Nanobody variants against a Burkholderiaceae DUF7716 protein

The target is a DUF7716 domain-containing protein from Burkholderiaceae, possibly a single domain of it. Its binding site spans helices, strands and loops, and mixes acidic side chains with hydrophobic patches.

Target sequence: MKLYRTIQELLGELDKLNWDAALFVDQSSWATKPRETEILYLEGDDELEDVVAGTHLPKIANDRGMRQLLDVETFRDVVNFERKRKSAASEADIIHALDCYREKDDFYDPHH

Starting nanobody (VHH): EVQLVESGGGLVQPGGSLRLSCAASGFTFSSYYMSWVRQAPGKGLEWIGRIGIFDETAYNPSLESLVTISRDNSKNTLYLQMNSLRAEDTATYYCARQKKGAYGYSPLSRFDVWGQGTTVTVSS

Predicted starting complex, target first:
Amino acid sequence: MKLYRTIQELLGELDKLNWDAALFVDQSSWATKPRETEILYLEGDDELEDVVAGTHLPKIANDRGMRQLLDVETFRDVVNFERKRKSAASEADIIHALDCYREKDDFYDPHH
Amino acid sequence: EVQLVESGGGLVQPGGSLRLSCAASGFTFSSYYMSWVRQAPGKGLEWIGRIGIFDETAYNPSLESLVTISRDNSKNTLYLQMNSLRAEDTATYYCARQKKGAYGYSPLSRFDVWGQGTTVTVSS
């Protein structure tokens, strides 16, 4: 596991992340102060498969009051696409692109 | 109802080519990562590759030179092009929808909708 202090630190290691890993944040902090939000990186069976009973939420993330931001595969693809689309993409541009992906309503089934 | 239906399987000679299709319905196709997975008789599942929401592809390195995945979002259809087919490519081929936010390597844990499969037989 690794705890990034900011999305800027995470982006500096983008190519080193395992594609089958996942990212977790305090959702309230991300919604209001995304550039100041800590990001928890979890990888491997020991971290990702040790879940809260009856859920798919890792206990490590739950103990920190965190919920999934994105999986690394999607995170990397969104960042790389935004950087190709806009050669001088800022941190704010990347955050906006990530949130646009996360806010698509047709990804959620309200009957879960 | 969410459905995936594969088609295009059949008998093909060694060295031949085949294009499989996967018709999707009941969900917003363009917003999901989609994968092809195969299972040879008596073997486990083998991931072939996937295509992302920006049409980015990734392939099993052992198959990368033999296969191409594409999608047509206007037709809600996923494609698998296979070339230079060999007897060892005989398998049932499945398309699968990746869960949003999915992680981990296991195909059973990453995919929430599977097609019924289409059978490809490579034989003289």

Numbering is sequential along each chain, not an antibody scheme. The binder's CDR1 and CDR2 meet a helical face that includes target E73, D77, V78, F81 and Y101. CDR3 reaches from E73 across to target W19, D20, L48, H56 and Q68. All structures and binding outcomes here are computed predictions, and none has been checked by experiment. Each design is made from the template, meaning the best variant so far.

1. E to Y at position 56 in CDR2 comes with R to F at position 110 in CDR3. Binder E56 lies against the like-charged target D77, while R110 rests on target W19 and forms a salt bridge with E73. The pair is predicted to be about neutral, so the template stays. Y56 still meets D77, F110 only grazes W19, and binder Y103 picks up target F24. Relief of charge repulsion may offset the lost salt bridge.

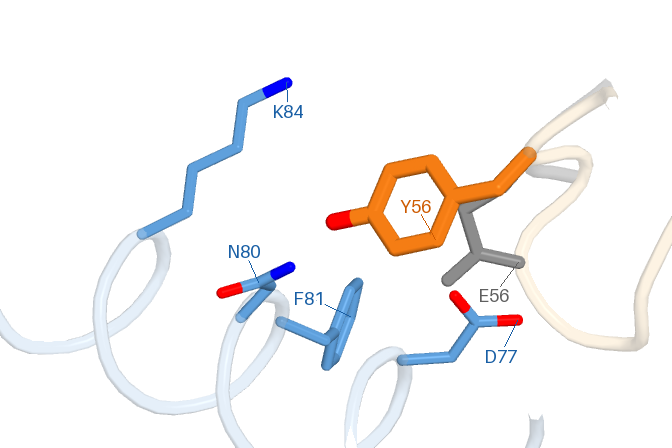
E to Y at position 56 near target D77, N80, F81 and K84, with the old side chain gray, the new one orange and target residues blue. Each close-up shows one of several predicted models, with close polar atoms joined by dashes; the text follows the consensus of the predictions, so the two can differ.

2. G to K at position 101 changes a CDR3 glycine whose backbone hydrogen bonds to target Q68. Predicted binding is weaker, and the mutation is dropped. The complex cannot be modelled reliably, but a side chain here may crowd the loop or disfavor a backbone shape that glycine adopts easily.

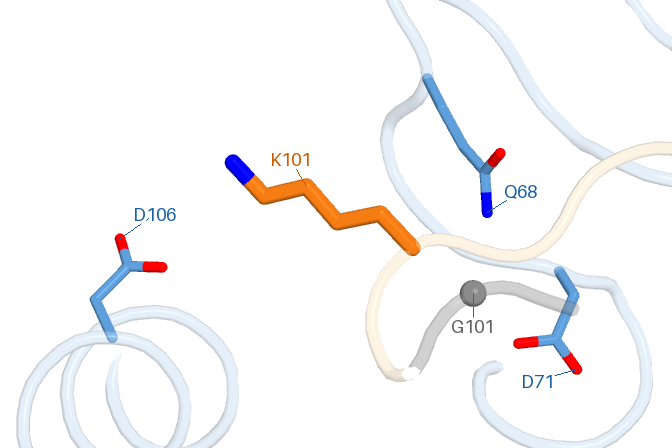
G to K at position 101, with target Q68, D71 and D106.

3. Y to F at position 33 in CDR1 is paired with G to S at position 101. Binder Y33 sits against target E73 and hydrogen bonds to D77, and G101 bonds to target Q68. The modelled interaction gets weaker, and neither is kept. No dependable structure emerges. Phenylalanine lacks the hydroxyl for the D77 bond, but the serine could equally be responsible.

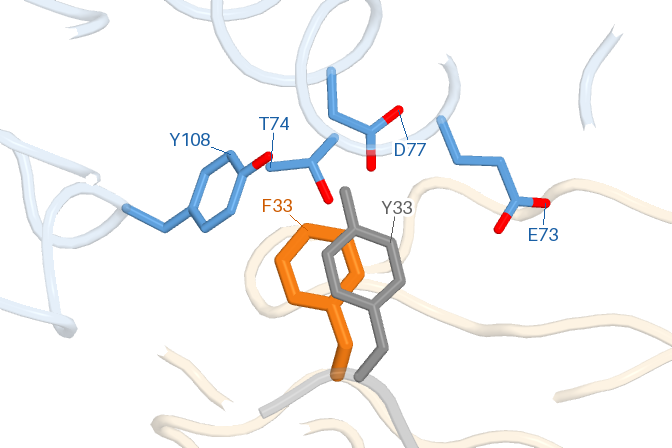
Y to F at position 33, with target E73, T74, D77 and Y108.

4. Y to R at position 32 in CDR1 accompanies G to A at position 101. Y32 has no consistent target contact, whereas G101 has its backbone bond to target Q68. The combination is predicted to be deleterious and is set aside. The binder's placement is uncertain. Even a methyl group may be unwelcome at 101, although the arginine's effect cannot be separated out.

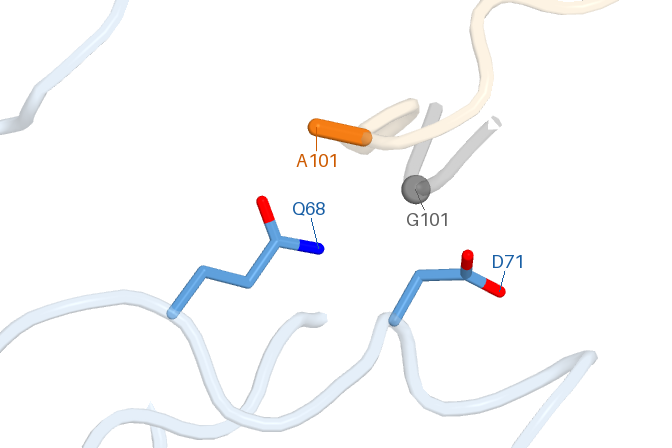
G to A at position 101, with target Q68 and D71.

5. Y to W at position 103 enlarges a CDR3 ring that contacts target A22, L48 and Q68 and hydrogen bonds to the H56 backbone. Predicted binding is essentially unchanged, and the template keeps tyrosine. W103 lies against target A22, L48, H56 and P58, while binder Y105 gains contact with target D20. The broader ring plausibly makes up for the missing hydrogen bond.

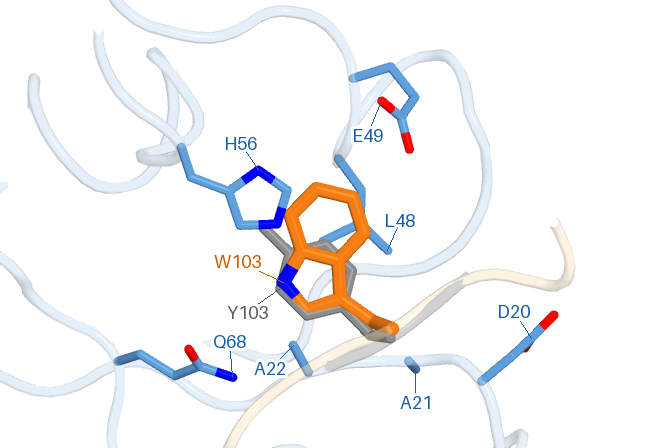
Y to W at position 103, with target residues including A22, L48, H56 and Q68.

6. R to Y at position 110 replaces the arginine that touches target W19 and pairs with E73. The modelled interaction gets weaker, so arginine stays. There is no trustworthy geometry to inspect. Losing a positive charge near E73 is a likely cost, one that the second mutation in design 1 may have masked.

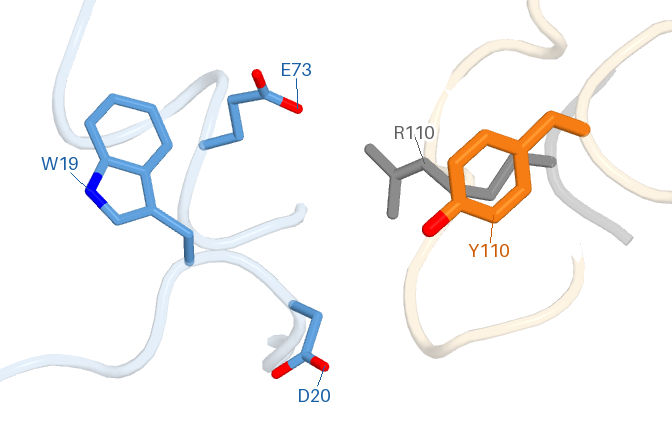
R to Y at position 110, with target W19, D20 and E73.

7. I to W at position 53 in CDR2 is combined with Y to W at position 103. Binder I53 leans on target Y101, and Y103 occupies the patch around target A22 and L48. Predicted binding is weaker, leaving the template as it is. The new contacts are unresolved. Since W103 alone is neutral, suspicion falls on W53, which may be too bulky.

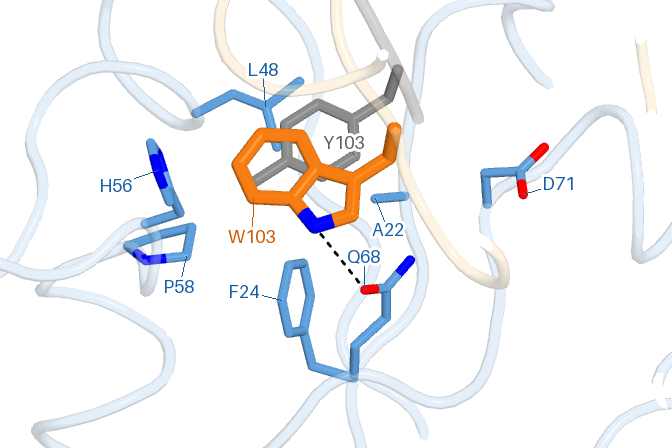
Y to W at position 103, with target residues including A22, F24, L48 and P58.

8. Y to K at position 105 swaps a CDR3 aromatic that rests on target W19. The mutation is predicted to be beneficial, and this design becomes the template. K105 keeps the W19 contact and also lies along target D20, forming a salt bridge with it. Lysine probably suits this spot because its hydrocarbon stem can cover the ring while its tip reaches the acid.

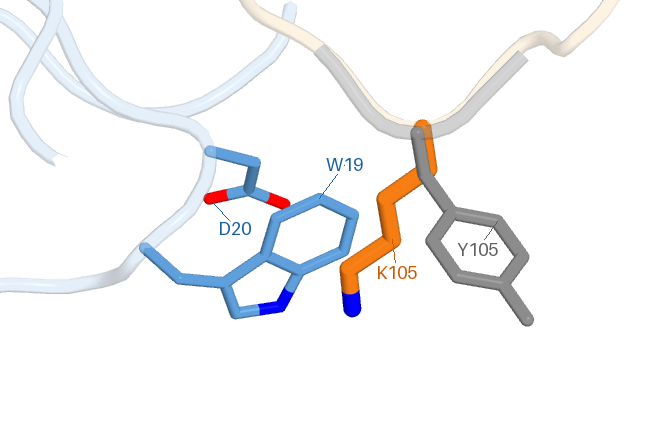
Y to K at position 105, with target W19 and D20.

9. Y to W at position 103 comes with G to K at position 104. In this template, Y103 touches target A22, L48, Q68 and H111 and bonds to the H56 backbone, while G104 makes a backbone-to-backbone hydrogen bond with target D20. The modelled interaction gets much weaker, and both are discarded. No reliable arrangement is found. Given the earlier tolerance of W103, the likelier cause is K104 disturbing the close backbone approach.

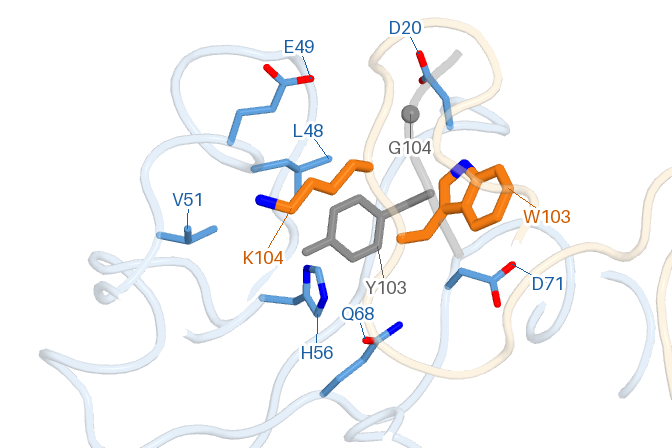
Y to W at position 103 and G to K at position 104, with target residues including D20, L48, H56 and Q68.

10. Q to R at position 98 and K to W at position 99 alter neighbors in CDR3. Q98 hydrogen bonds to target E73, and K99 has no regular partner on the target. Predicted binding is stronger, so both enter the template. R98 forms salt bridges with target D71 and E73 and a hydrogen bond with T74, while W99 settles against target H56. Binder R50 also gains a salt bridge to target D77, and Y103 a bond to the target's L48 backbone. Charge matching and added packing could both contribute.

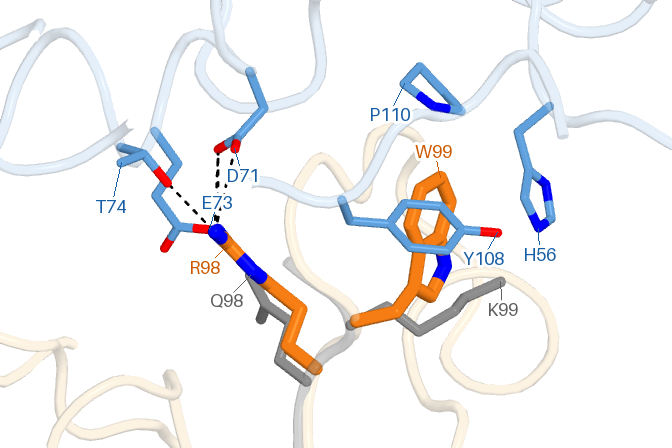
Q to R at position 98 and K to W at position 99, with target residues including H56, D71, E73 and T74.

11. K to Y at position 105 restores the starting residue in place of a lysine that now lies against target W19 and D20. The reversal is predicted to be deleterious, and lysine is retained. Y105 touches only D20, and the salt bridge from binder R50 to target D77 disappears. As in design 8, a positive charge seems to suit the surroundings of D20, though this template shows no direct salt bridge there.

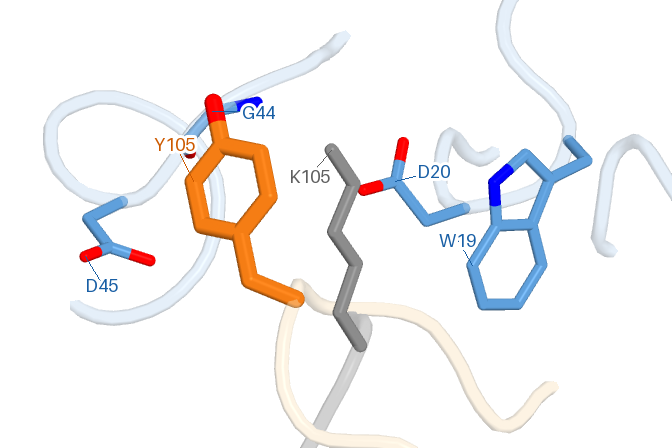
K to Y at position 105, with target W19, D20, G44 and D45.

12. A to H at position 102 changes a CDR3 residue that only brushes target D71. Predicted binding is far weaker, and alanine stays. H102 makes marginal contact with target H56. The backbone bond to target Q68 shifts from binder G101 to K100, and Y103 loses its bond to the target's L48 backbone. The larger side chain appears to displace the loop, so a residue with little contact can still matter.

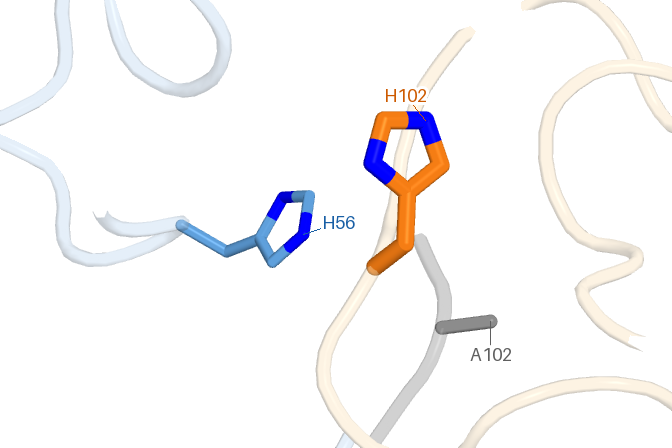
A to H at position 102, with target H56.

13. G to N at position 52 adds a side chain at a CDR2 site with no persistent target contact. The modelled interaction gets stronger, making this the new template. N52 hydrogen bonds to target D77. A short amide apparently fits the available space and gives that carboxylate another donor without displacing its other partners.

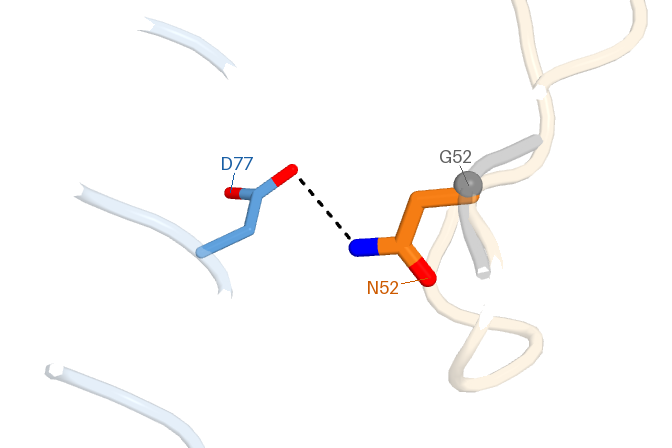
G to N at position 52, with target D77.

14. F to L at position 54 in CDR2 is joined by G to H at position 101. F54 nestles among target D77, V78, F81 and Y101, and binder G101 bonds to target Q68. The pair is predicted to be strongly deleterious and is not kept. L54 reaches only F81. H101 retains the backbone bond and rests against Q68, but binder Y103 loses its bond to target L48. Reduced hydrophobic coverage and a disturbed CDR3 may share the blame.

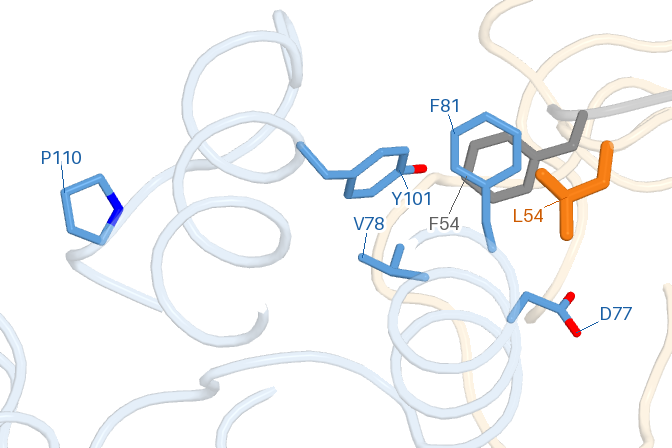
F to L at position 54, with target D77, V78, F81, Y101 and P110.

15. F to N at position 54 is made alongside G to E at position 104. F54 covers the patch around target V78 and F81, and G104 bonds to the target's D20 backbone. Predicted binding is much weaker, so the template holds. Without a credible model of the complex, the reasons are tentative: asparagine is a poor match for a hydrophobic surface, and glutamate brings bulk and like charge toward D20.

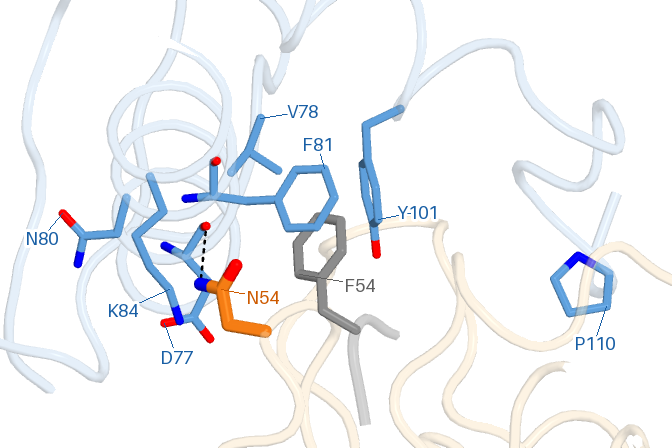
F to N at position 54, with target residues including D77, V78, F81 and Y101.

16. Y to L at position 33 replaces the ring that lies on target E73 and hydrogen bonds to D77. The modelled interaction gets far weaker, and tyrosine remains. L33 still touches E73, and binder N52 now rests against D77, but the bond from position 33 is gone. The hydroxyl probably matters, consistent with design 3, and the ring's shape may too.

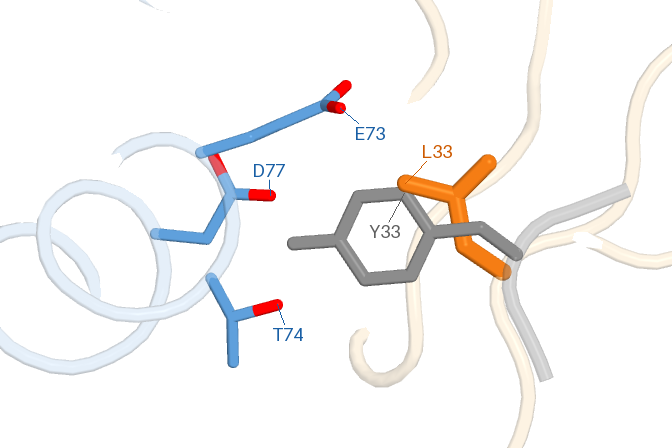
Y to L at position 33, with target E73, T74 and D77.

17. R to H at position 98 exchanges the arginine that pairs with target D71 and E73 and bonds to T74. Predicted binding is weaker, and the mutation is rejected. H98 makes no lasting target contact, although binder T28 gains a hydrogen bond to target D105 and Y33 meets target T74. Histidine, shorter and mostly uncharged, presumably cannot engage the acids as arginine does.

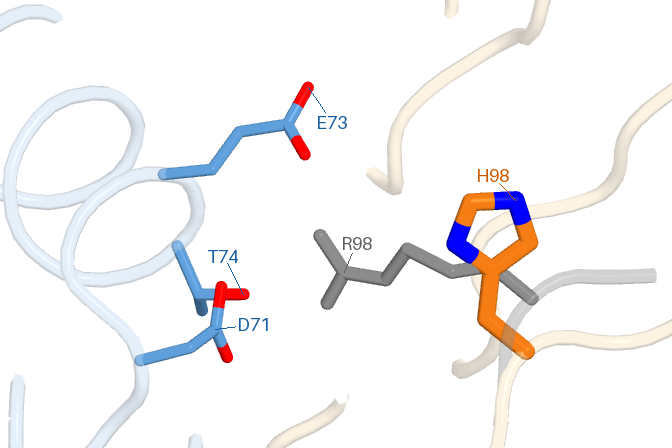
R to H at position 98, with target D71, E73 and T74.

The best variant overall is design 13, with a confidently modelled interface and far stronger predicted binding than the start. It carries G to N at position 52, Q to R at position 98, K to W at position 99 and Y to K at position 105.

Final sequence: EVQLVESGGGLVQPGGSLRLSCAASGFTFSSYYMSWVRQAPGKGLEWIGRINIFDETAYNPSLESLVTISRDNSKNTLYLQMNSLRAEDTATYYCARRWKGAYGKSPLSRFDVWGQGTTVTVSS

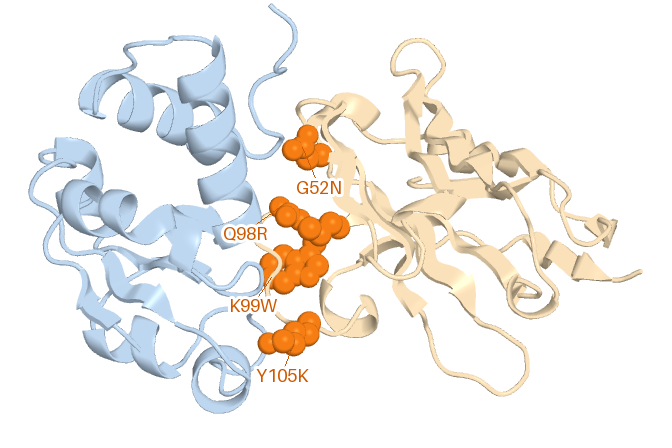
The whole final complex, with the target pale blue, the binder pale orange and side chains that differ from the start as orange spheres.

The predictions favor a binder that meets this target's acids with long positive side chains and hydrogen bond donors. Binder R98 serves target D71 and E73, R50 serves E73 and D77, and K105 serves D20, while binder Y33 and N52 both donate to target D77. Arginine is also preferred over tyrosine at 110, although in the final model it contacts only target W19.

On the less polar patches, the favored designs place binder F54 against target V78, F81 and Y101, with the moderately sized I53 beside it. Either tyrosine or tryptophan at 103 covers target A22 and L48. Binder W99 adds contact with target H56, but its separate value is untested.

The CDR3 turn appears to need small residues at 101, 102 and 104, so that its backbone can bond to target Q68 and D20. The predictions argue against adding bulk there, or removing the tyrosine at 33 or the positive charges at 98 and 105. With less certainty, since those mutations come in pairs, they also disfavor enlarging 53 or giving up the aromatic ring at 54.